Designing an antibody against a DUF2087 domain

How do you grip a surface that mixes charged side chains, greasy patches and exposed backbone? This site on a DUF2087 domain-containing protein from Streptomycetaceae is an arginine-bearing loop flanked by helices, and every polar group a binder covers must be compensated for the water it loses.

The target sequence: MSENAATGPRAVTALFPRGRLTAIPRKTARREQVLVHLSETLFERDRDYSEREVNEALLTVHDDFSALRRHLVIGGHLSRTRDGSSYRRGK

The starting antibody Fv: VH: EVQLQESGPGLVKPGGSLSLSCAASGFTFDIHSMSWVRQTPERGLEWVAYISPDGSEKYAPSTVKGRFTVSRDNAKNTLYLQMNSLTSEDTAVYYCAAIPPVGGPYLLYWGQGTLVTVSS VL: DIQMTQSPASLSASVGDRVTITCRASENILPFLAWYQQKPGKSPKLLVYNAKKLQEGVPSRFSGSGSGTDFSLTISSLQPEDFATYYCQHYRKLPDTFGSGTKLEIK

All structures here are computed, and every effect on binding is a prediction rather than a measurement. H: and L: mark the antibody's heavy and light chains, each numbered sequentially, and unprefixed residues belong to the target. Each variant is compared with the parent sequence, the best design so far.

Problem: What does H:G104Q/L:R92H do in the third CDR loop of each chain?

Solution: It is predicted to destabilize the complex greatly. In the parent, H:Gly104 grazes Arg18, Gly19, Arg20 and Thr60, while L:Arg92 forms a salt bridge with Asp63 despite lying near the like-charged Arg20. The variant has no reliable pose. Crowding at the glycine or loss of the bridge could be responsible.

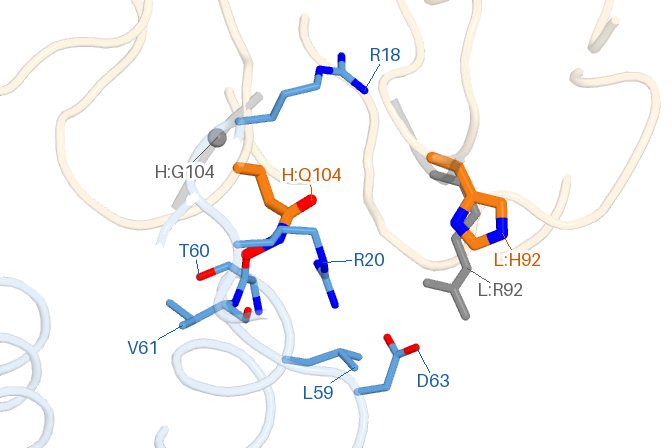
H:G104Q/L:R92H near Arg18, Arg20, Thr60 and Asp63, with old side chains gray, new ones orange and target residues blue. The close-ups each come from a single predicted structure, whose polar contacts are dashed; a bond that most other predictions lack is treated as absent in the text.

Problem: How does H:P101L fare in CDR-H3?

Solution: It is predicted to be harmless, with no real gain. Proline and leucine both just brush Phe16 and Gly19, so the larger side chain seems to find nothing more to hold. The parent stays.

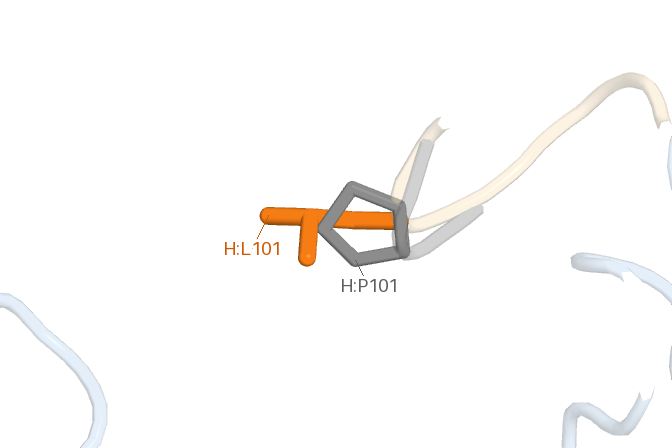
H:P101L, with no target residue near enough to draw.

Problem: What follows from H:S33R in CDR-H1?

Solution: The predicted effect is strongly negative. H:Ser33 hydrogen-bonds to the backbone of Arg18, and with arginine in its place no dependable pose emerges. A long cation probably fits poorly where a small hydroxyl sat, especially beside another arginine.

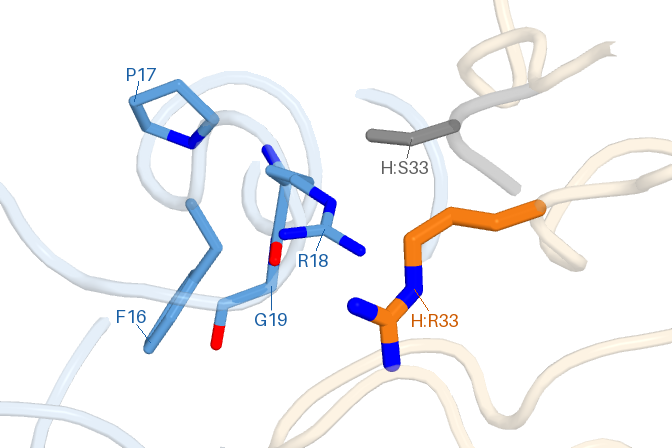
H:S33R beside Phe16, Pro17, Arg18 and Gly19.

Problem: What comes of H:V102F/L:K53R, in CDR-H3 and CDR-L2?

Solution: The pair is computed to be neutral and is not kept. H:Phe102 retains valine's contacts with Phe16 and His37 and also reaches Thr41. L:Arg53 skims Ala57, where lysine had no steady partner. Elsewhere, H:Gly104 gains a backbone hydrogen bond to Gly19, and H:Glu57 leaves Pro17. The patch appears to accept a ring without rewarding it.

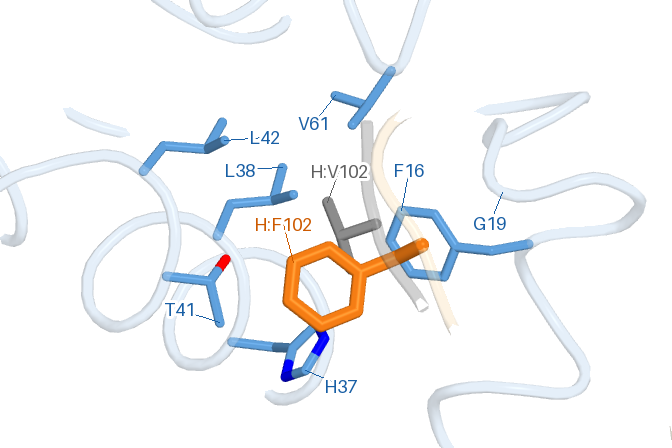
H:V102F among Phe16, His37, Leu38, Thr41 and Val61.

Problem: What is the effect of H:P105D in CDR-H3?

Solution: It is computed to be highly unfavorable. H:Pro105 rests against Arg18, and the aspartate variant cannot be placed with confidence. An acid near arginine sounds attractive, but this spot may cover the carboxylate without offering the geometry for a salt bridge.

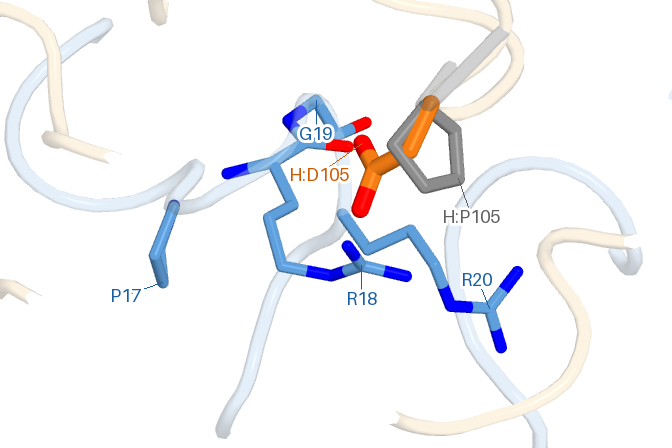
H:P105D laid onto the earlier design's pose, near Pro17, Arg18, Gly19 and Arg20.

Problem: What about H:P101F/H:P105D, replacing both prolines?

Solution: This is predicted to be very harmful. The parent's light touch on Phe16 and Gly19 and its contact with Arg18 give way to an uncertain pose. H:P105D does similar damage alone, so we learn little about phenylalanine except that it offers no rescue.

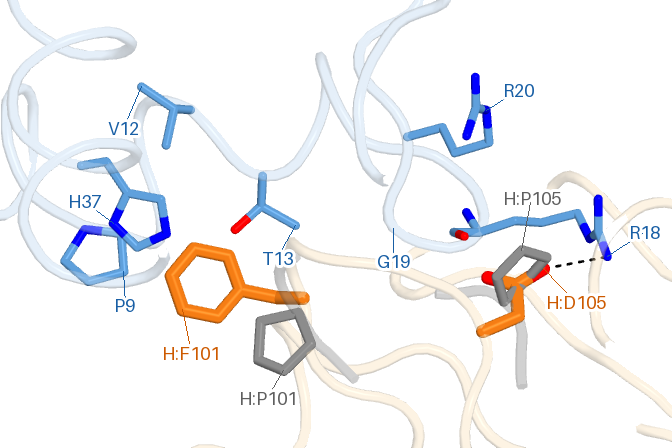
H:P101F/H:P105D with Thr13, Arg18, Arg20 and His37.

Problem: How does H:I31L/H:P105G, spanning CDR-H1 and CDR-H3, compare?

Solution: The predicted effect is negligible, and the parent stays. H:Leu31 keeps isoleucine's contacts with Arg10 and Thr13 and adds Pro9, while H:Gly105 only grazes Arg18. L:Arg92 gains a hydrogen bond to Arg20 involving backbone, and H:Glu57 loses Pro17. Since glycine is tolerated here, the trouble with aspartate probably goes beyond losing proline's rigidity.

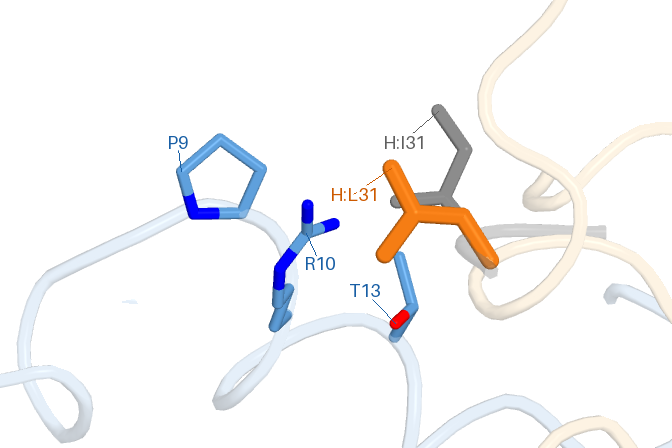
H:I31L against Pro9, Arg10 and Thr13.

Problem: And H:I31H/H:P105E at the same positions?

Solution: This variant is predicted to destabilize the complex. The old side chains lie against Arg10, Thr13 and Arg18, but the new ones cannot be located reliably. The result fits the idea that H:105 dislikes acids, although the histidine may share the blame.

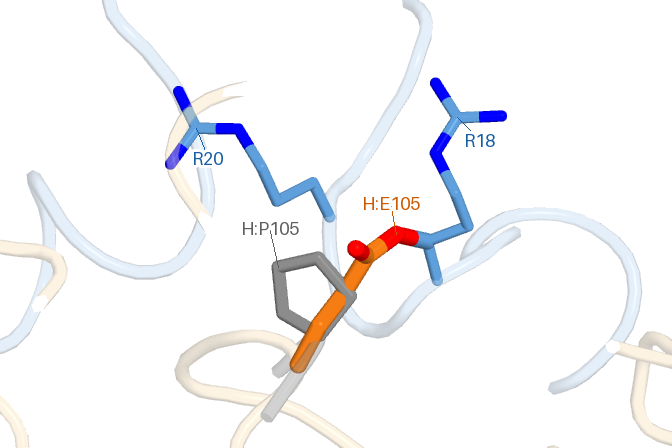
H:P105E near Arg18 and Arg20.

Problem: What happens with H:P101L/L:P31I, in CDR-H3 and CDR-L1?

Solution: The pair is computed to be favorable and becomes the parent sequence. H:Leu101 still only brushes Phe16 and Gly19, and L:Ile31 trades proline's firmer contact with Leu59 for a light touch on Leu59 and Thr60. Around them, L:Leu30 settles onto Leu59, H:Ser52 onto Pro17 and H:Tyr59 onto Arg18, while H:Tyr50 loses its hydrogen bond to the Arg18 backbone. H:P101L was neutral alone, which points to L:P31I, perhaps acting by letting the interface resettle.

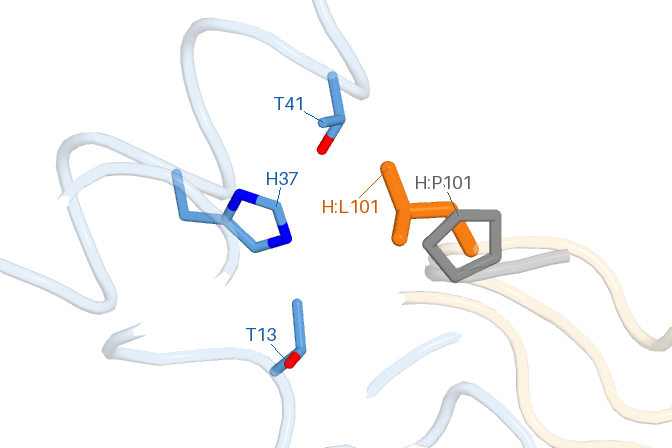
H:P101L with Thr13, His37 and Thr41.

Problem: What does H:Y50D do in CDR-H2?

Solution: It is predicted to stabilize the complex greatly and is carried forward. In this parent, tyrosine simply leans on Arg18. Aspartate keeps that contact and adds a salt bridge, joining L:Asp96 in pairing with the arginine. A guanidinium group can donate hydrogen bonds in several directions, and this carboxylate appears well placed to accept them.

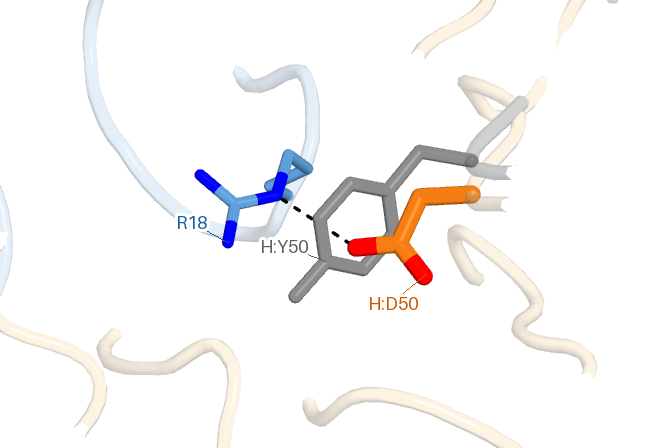
H:Y50D beside Arg18.

Problem: How does L:L30E fare in CDR-L1?

Solution: It is predicted to be harmless but no better, so leucine stays. L:Leu30 lies against Leu59, which glutamate scarcely reaches. That hydrophobic contact seems to contribute little.

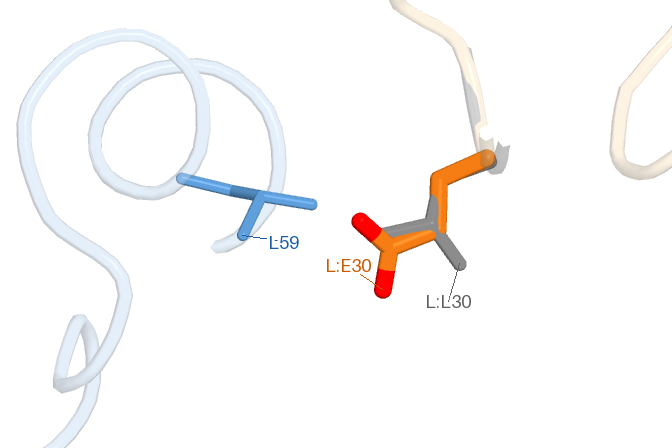
L:L30E next to Leu59.

Problem: What follows from L:D96W in CDR-L3?

Solution: The predicted effect is severely negative. Tryptophan lies against Arg18 but gives up aspartate's salt bridge, and L:Leu94 loses its own contact with that arginine. As at H:50, Arg18 seems better served by a carboxylate than by an aromatic ring.

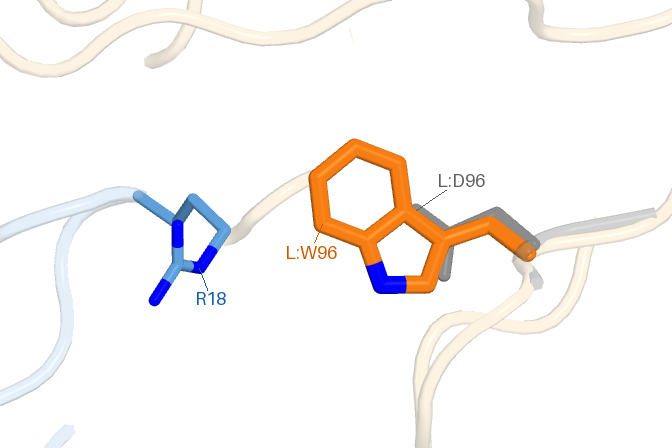
L:D96W beside Arg18.

Problem: What is the effect of H:L101P, which restores the starting residue?

Solution: It is predicted to be helpful and gives a new parent sequence. Either residue only skims Phe16 and Gly19, and L:Phe32 loses its contact with Thr60, so the contacts do not explain the gain. Proline may steady the loop, but any such benefit depends on context, since the two residues tied earlier.

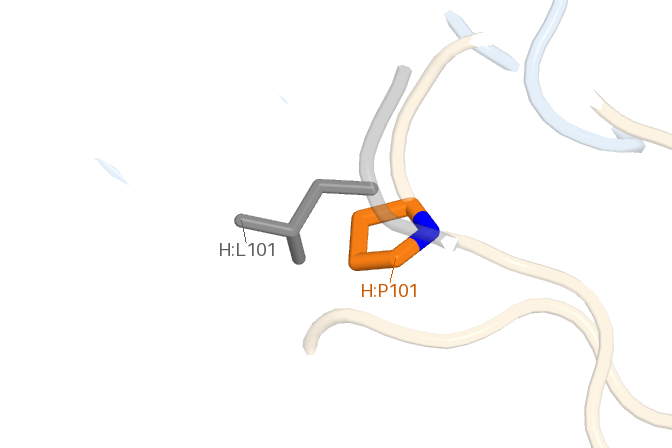
H:L101P, with no target residue within drawing range.

Problem: What comes of H:G104Y in CDR-H3?

Solution: It is computed to be strongly unfavorable. Where glycine made only glancing contacts, tyrosine hydrogen-bonds to Arg20 and Asp63, presses on Arg20 and Thr60, and forms a backbone hydrogen bond with Thr60. L:Phe32 shifts from Arg20 to Thr60. The richer contacts do not account for the result, and the loop may need glycine's small size or backbone freedom.

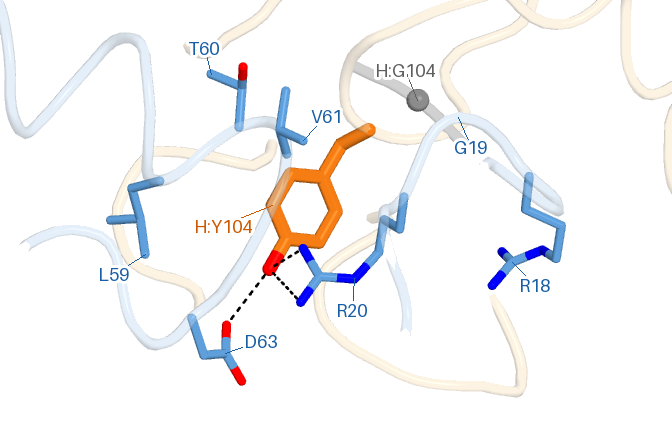
H:G104Y among Arg20, Leu59, Thr60 and Asp63.

Problem: How does H:G103S/H:G104S compare in the same loop?

Solution: It is predicted to be harmful. H:Ser103 preserves glycine's backbone hydrogen bond with Gly19, and H:Ser104 adds hydrogen bonds to the Thr60 backbone. H:Pro105 gains Arg20, but H:Val102 loses Val61. Even small side chains may distort this turn, though the two replacements cannot be judged separately.

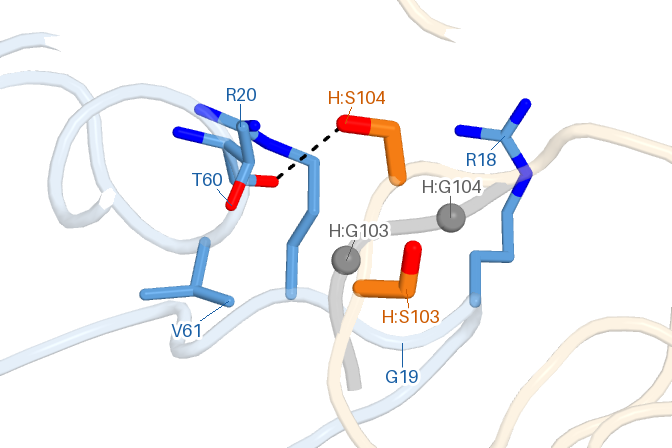
H:G103S/H:G104S near Gly19, Arg20, Thr60 and Val61.

The best design overall carries H:Y50D/L:P31I. It has a confidently modelled interface and is predicted to be far more favorable than the start.

Its sequence: VH: EVQLQESGPGLVKPGGSLSLSCAASGFTFDIHSMSWVRQTPERGLEWVADISPDGSEKYAPSTVKGRFTVSRDNAKNTLYLQMNSLTSEDTAVYYCAAIPPVGGPYLLYWGQGTLVTVSS VL: DIQMTQSPASLSASVGDRVTITCRASENILIFLAWYQQKPGKSPKLLVYNAKKLQEGVPSRFSGSGSGTDFSLTISSLQPEDFATYYCQHYRKLPDTFGSGTKLEIK

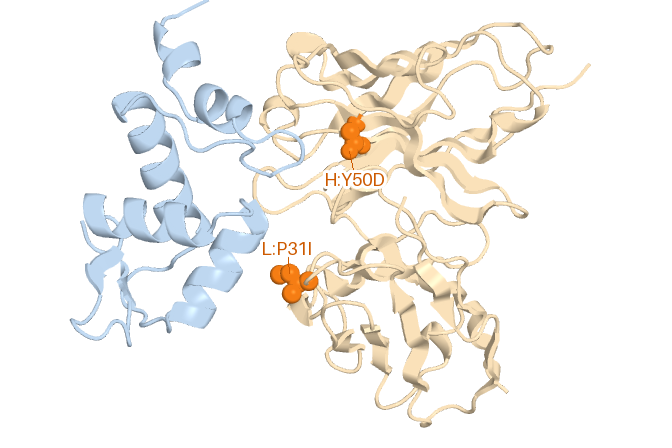
The final complex, with the target pale blue, the binder pale orange and the side chains that differ from the start as orange spheres.

The predictions favor a binder built around the target's Arg18. Aspartates at H:50 and L:96 pair with its charge, H:Tyr59, H:Ile99, H:Pro105 and L:Leu94 enclose it, and the small H:Ser33 hydrogen-bonds to its backbone. CDR-H3 does best with proline at H:101 and glycines at H:103 and H:104, with H:Gly103 bonding to the Gly19 backbone.

Around that core, the modelled interface uses hydrophobic side chains at H:31 for Arg10 and Thr13, at H:102 for Phe16, His37 and Val61, and at L:31 and L:32 for Leu59. The salt bridges from H:Asp30 to Arg10 and L:Arg92 to Asp63 persist, though neither is tested alone. The predictions argue against arginine at H:33, acids at H:105, an aromatic ring in place of either aspartate beside Arg18, and added bulk at H:104, however many new contacts it brings.